# Fitting a nanobody to pyrimidine/purine nucleoside phosphorylase

The surface this nanobody covers on pyrimidine/purine nucleoside phosphorylase is built mostly of beta strands, with short stretches of loop. Aromatic side chains lie among charged ones, offering both nonpolar packing and polar partners.

Target sequence: MLAHKTYFEGKVQSVGFERNGRRATVGVVDAGEFHFGTEAAERMTVVSGELWAKLPGESAWRAFPAGTTFEVPAKSGFDVKASVPAAYLCEFL

Starting nanobody: EVQLVESGGGVVQPGGSLRLSCAASGFTFSNYVMSWVRQAPGKGPEWVSAILPSTLTGYYADSVKGRFTISRDNSKNTLYLQMNSLRPEDTALYYCAKDYGPHSEPGGEISSQGTLVTVSS

Co-folded model of the target and the binder:
């Protein structure tokens, strides 16, 4: 079943699903700054627009345009910002 | 053991102000989004506000925007909620919560007794 969730005044919204026994989430981040915590490790693929992320252990923001992917370890988190809406696919590893 | 202890609630008249505090222990406070959630009598929990751990950016429910201000002091492991221009509709038990953000339950994990805010004339 699809699971719709909203965060941060609706500025981050996502739909979770399962496919072939694996969990995944498609989401949109509106313009703004946010923080994503991780329970399981996550692979984030930017589908449309651009996300900036400050990854664990890094002091600088990195840009991830559409078509790029980054991974975040379990029990961790990352800061995110966008200047315009950006869409992503998150796969739980 | 995660512990969250709210304080600062009380009885105030409409238009009044209160400042809530939340003392946190048992986890690395500065790594987490922190949220305020409230529950009015006979209603389900309502997310009020959240604040990011590093950028300190605050987010608010429409019902409190412009009247409430969330803040935190990571050196003291303390979360705050300044509530101004209080209305009878703000009457509720207020909880602070450790919040994992997107891909987890909105409003985070409640593990405390809360502090009661009553707004009545």

All structures and binding outcomes here are computational estimates, and none has been measured. Residues are numbered sequentially along each chain, not by an antibody scheme. Each variant is built on the running best and compared with it.

## 1. What does P53->N/Y100->F do?

Binder P53 rests against target H35. Binder Y100 touches target E39 and shares a backbone hydrogen bond with G37.

Prediction: The modelled interaction gets much weaker. No reliable bound structure emerges, so neither swap can be singled out.

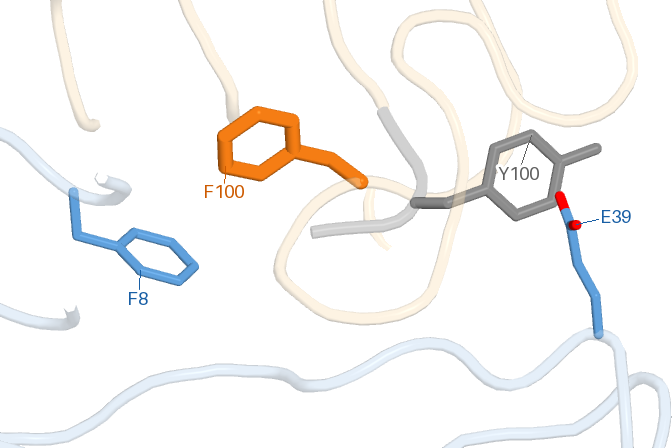
Y100->F near target F8 and E39, with the old side chain gray, the new one orange and target residues blue. These views use one predicted model apiece and draw its polar contacts as dashes; the text goes by what most predictions agree on, which may be fewer bonds.

## 2. How does H103->N fare?

Binder H103, in the CDR3 loop, sits among target T25, F36, Y88, C90 and F92, hydrogen-bonding to Y7, E42 and Y88.

Prediction: This variant is predicted to bind more tightly and becomes the running best. Asparagine keeps the E42 and Y88 bonds, trading the Y7 bond for one to T25. A smaller polar group may fit this partly aromatic pocket more comfortably.

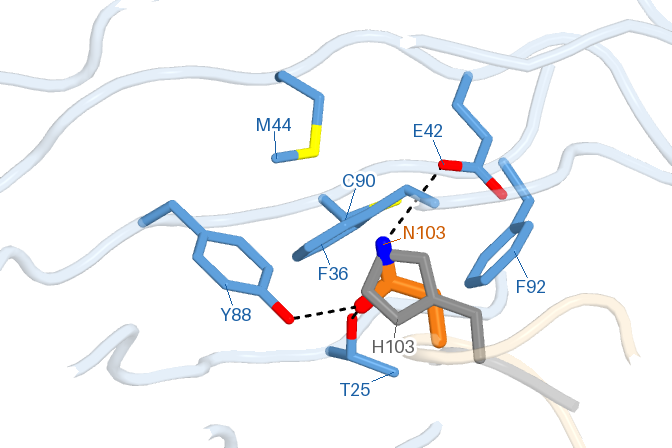
H103->N among target T25, E42, Y88 and F92.

## 3. What about Y32->F/Y59->L?

Binder Y32 hydrogen-bonds to the backbone of target K75, while binder Y59 lies against target F8, E9 and K11.

Prediction: The pair is predicted to be strongly deleterious, and the nanobody cannot be placed with confidence. Losing the hydroxyl at 32 or the ring at 59 could be responsible.

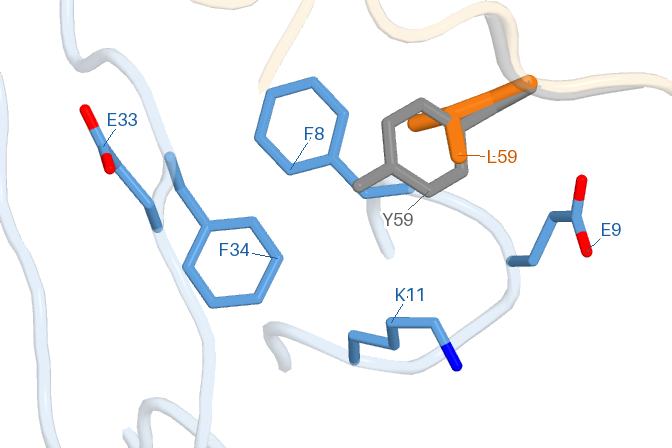
Y59->L, overlaid on the earlier pose, near target F8, E9 and K11.

## 4. What happens with E105->I?

Binder E105 forms a salt bridge with target K5.

Prediction: Binding is expected to be much weaker. Isoleucine only grazes target K5 and R23, and binder S104 loses its backbone bond to target Y7. New backbone bonds nearby apparently cannot make up for that and the missing charge pair.

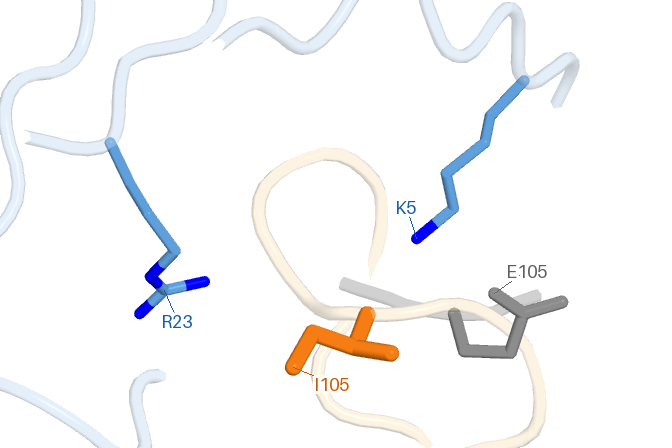
E105->I beside target K5 and R23.

## 5. Does P106->A matter?

Binder P106 nestles against target K5 and Y7.

Prediction: The modelled interaction weakens sharply. Alanine scarcely reaches K5, and binder Y100 loses its backbone bond to target G37, though other bonds form. Proline probably supplies both packing and a constraint on the loop's shape.

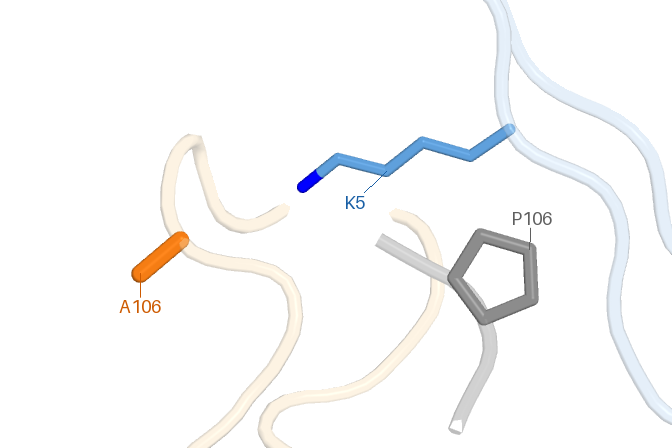
P106->A near target K5, with the old binder overlaid on the new pose.

## 6. What comes of S54->N/P102->V?

In the running best, binder S54 just brushes target D79, and binder P102 sits against target Y7, F8, V12 and F36.

Prediction: This variant is predicted to bind more weakly. Yet N54 hydrogen-bonds to D79, and V102 keeps proline's partners while adding backbone bonds to target H35 and G37. Binder N31 and Y100 lose some contacts, but the contacts do not clearly explain the result.

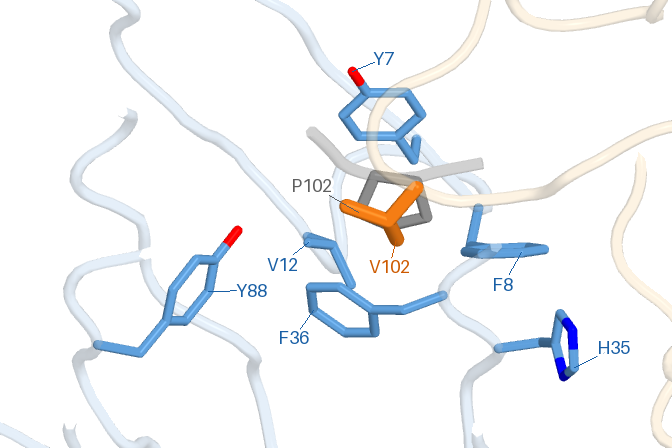
P102->V among target Y7, F8, V12 and F36.

## 7. How does S104->D change things?

Binder S104 hydrogen-bonds through its backbone to target Y7.

Prediction: The swap is predicted to be strongly deleterious. Aspartate bonds to target K5 and the E39 backbone instead, and lands close to E42. Repulsion between the two acids probably compounds the loss of the Y7 bond.

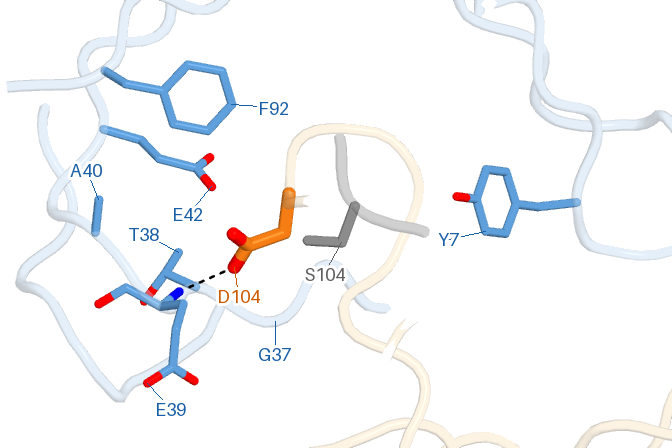
S104->D near target Y7, E39 and E42.

## 8. Where does V33->T/Y59->F lead?

Binder V33 contacts target F8 and H35, and binder Y59 lies against target F8, E9 and K11.

Prediction: The modelled interaction gets stronger, and both swaps join the running best. T33 makes only faint contact, while F59 keeps F8 and E9 and exchanges K11 for target F34. A plain ring may suit those aromatic neighbours, although neither swap is tested alone.

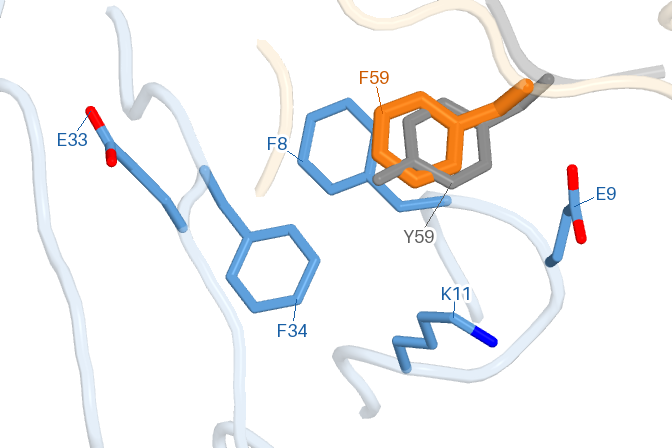
Y59->F beside target F8, E9, K11 and F34.

## 9. What is the effect of P102->W?

Binder P102 meets the largely nonpolar cluster of target Y7, F8, V12 and F36.

Prediction: Much weaker binding is expected. Tryptophan leaves F8 and V12 and reaches target E42, M44, F78 and Y88, while binder N103 loses its hold on target Y88 and C90. The large ring seems to displace its neighbour.

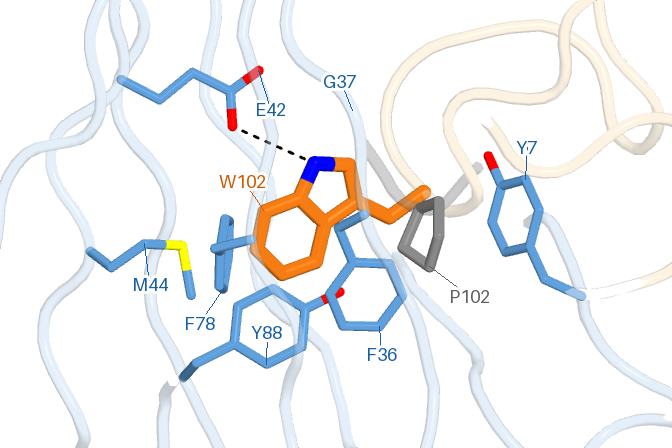
P102->W among target F36, M44, F78 and Y88.

## 10. What does G101->Y/S104->L do?

Binder G101 lightly touches target Y7, to which the backbone of binder S104 is hydrogen-bonded.

Prediction: Together the swaps are predicted to be strongly deleterious, leaving no trustworthy bound structure. The loop may need glycine's small size or flexibility, but leucine could also contribute.

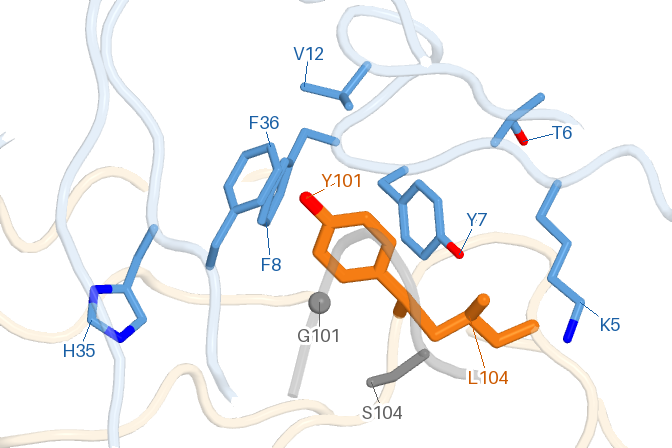
G101->Y/S104->L, overlaid on the earlier pose, near target K5, Y7 and F36.

## 11. How about G101->I/P102->R?

Binder G101 skims target Y7, and binder P102 rests on target Y7, F8, V12 and F36.

Prediction: The modelled interaction is far weaker, with no dependable placement. Crowding at 101 and a charge against the nonpolar cluster are both plausible causes.

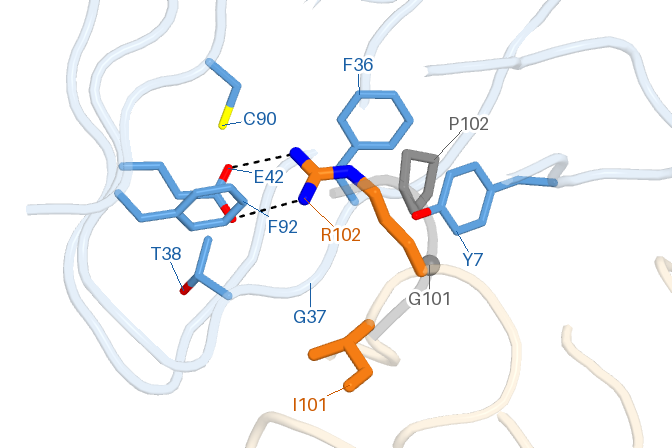
G101->I/P102->R near target Y7, F36 and E42.

## 12. What follows from S104->T?

This swap adds a methyl group to binder S104, whose backbone bonds to target Y7.

Prediction: The variant is predicted to bind much more weakly. Threonine loses that bond and only grazes target Y7, G37, T38 and E39. Branching so near the backbone may disturb the loop's fit.

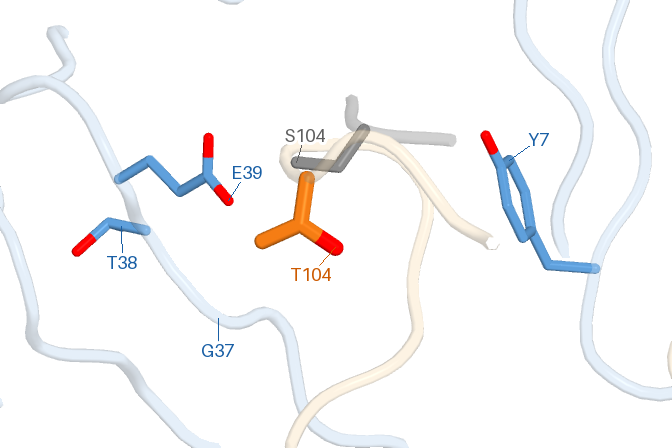
S104->T beside target Y7, G37, T38 and E39.

## 13. How does N31->G/S104->Y fare?

Both binder residues use backbone hydrogen bonds, N31 to target H35 and S104 to target Y7.

Prediction: The pair is predicted to be beneficial and is carried forward in the running best. Both bonds survive. Y104 also lies against target T38, E39 and F92, hydrogen-bonding to E42 and the backbones of E39 and A40. A ring with a polar tip seems well matched to this mixed surface, though G31 may share the credit.

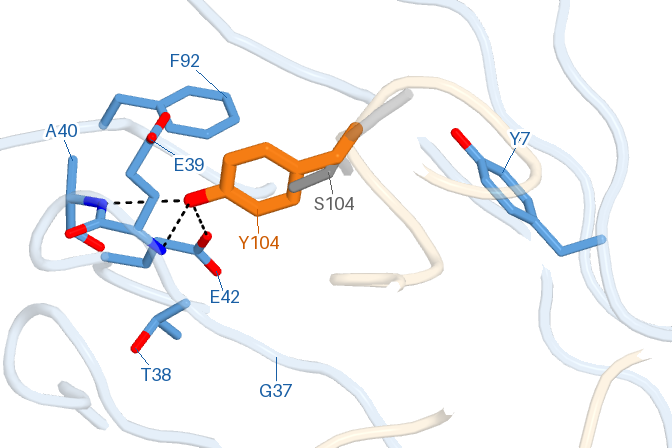
S104->Y among target T38, E39, A40, E42 and F92.

## 14. What happens with Y104->K?

Binder Y104 spans target T38, E39 and F92, with hydrogen bonds to Y7, E39, A40 and E42.

Prediction: The modelled interaction gets weaker. Lysine keeps the Y7 bond and F92 contact, forms a salt bridge with E42 and bonds to the target G37 backbone. That apparently falls short of tyrosine's broader packing and hydrogen bonding.

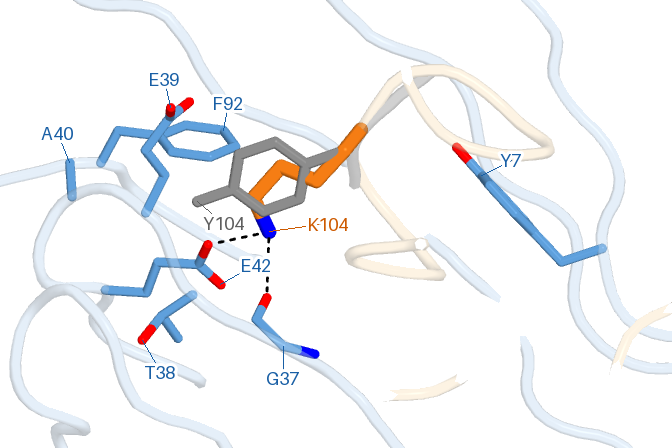
Y104->K near target G37, E42 and F92.

## 15. What comes of F59->R/Y100->S?

Binder F59 touches target F8, E9 and F34. Binder Y100 lies along target G37, T38 and E39, with a backbone bond to G37.

Prediction: Binding is predicted to be far weaker, and no reliable complex emerges. Removing two aromatic rings probably costs packing, but their separate roles are unresolved.

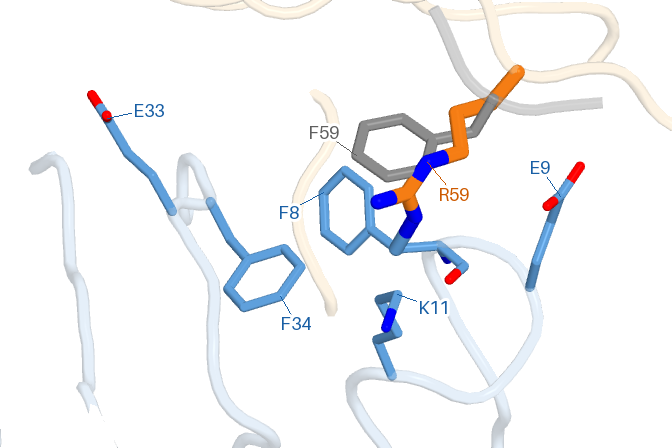
F59->R near target F8, E9 and F34.

## 16. What about G101->K/P102->N?

Binder G101 still brushes target Y7, and binder P102 covers target Y7, F8, V12 and F36.

Prediction: These swaps are predicted to be strongly deleterious, with the nanobody's position left uncertain. As in variant 11, the glycine-proline pair may be needed to shape the loop against this cluster.

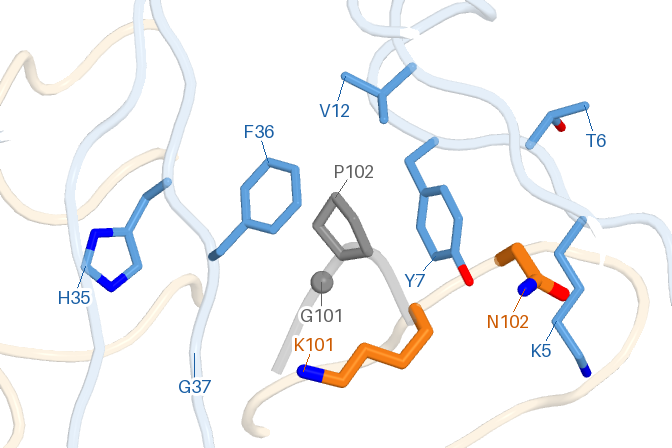
G101->K/P102->N, overlaid on the earlier pose, near target Y7, V12 and F36.

## 17. What does N103->H do now?

Binder N103 contacts target T25, Y88, C90 and F92, hydrogen-bonding to Y88 and, through its backbone, Y7. The swap restores the starting residue.

Prediction: The modelled interaction gets much weaker. Histidine bonds to target E42 but loses the Y7 and Y88 bonds, while binder Y104 loses its own E42 bond. The neighbours may compete for E42, adding to the preference for asparagine seen in variant 2.

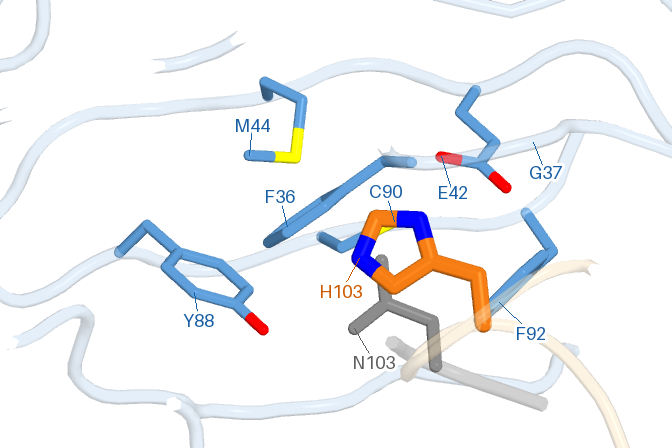
N103->H among target F36, E42, Y88 and F92.

## What the target wants

The best design overall is variant 13, which carries N31->G/V33->T/Y59->F/H103->N/S104->Y. It is predicted to bind much more tightly than the start, with a confidently modelled interface.

Final nanobody: EVQLVESGGGVVQPGGSLRLSCAASGFTFSGYTMSWVRQAPGKGPEWVSAILPSTLTGFYADSVKGRFTISRDNSKNTLYLQMNSLRPEDTALYYCAKDYGPNYEPGGEISSQGTLVTVSS

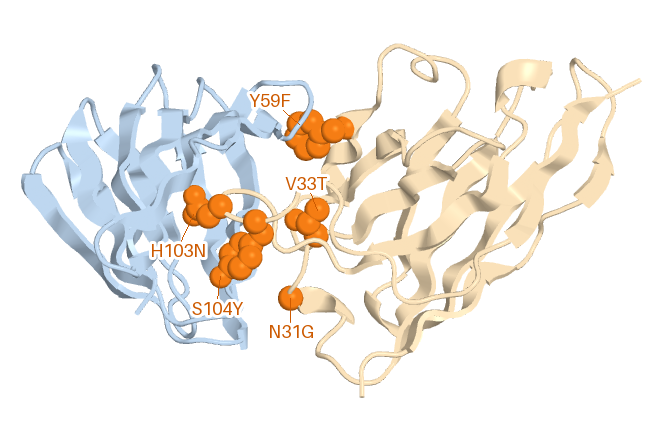
The final complex, with the target pale blue, the binder pale orange and side chains that differ from the start as orange spheres.

The predictions favor a closely fitted CDR3. Binder Y100 pairs its backbone with target G37, G101 stays small, and P102 covers the cluster around target Y7 and F36. Position 103 prefers a compact amide that bonds to target Y88, and 104 does best with tyrosine reaching target E42 and F92. An acid at 105 and proline at 106 engage target K5.

Outside that loop, the favored designs keep an aromatic ring at binder 59 against target F8, tyrosine at 32 for bonds to the target backbone, and the salt bridge from binder K65 to target E9, though none of these is tested alone.

The predictions argue against bulk at 101 to 103, aspartate or threonine at 104, and removing the charge at 105 or the ring at 106. They also caution against judging a swap by its new hydrogen bonds alone, since several variants gain bonds, disturb their neighbours and are predicted to bind more weakly.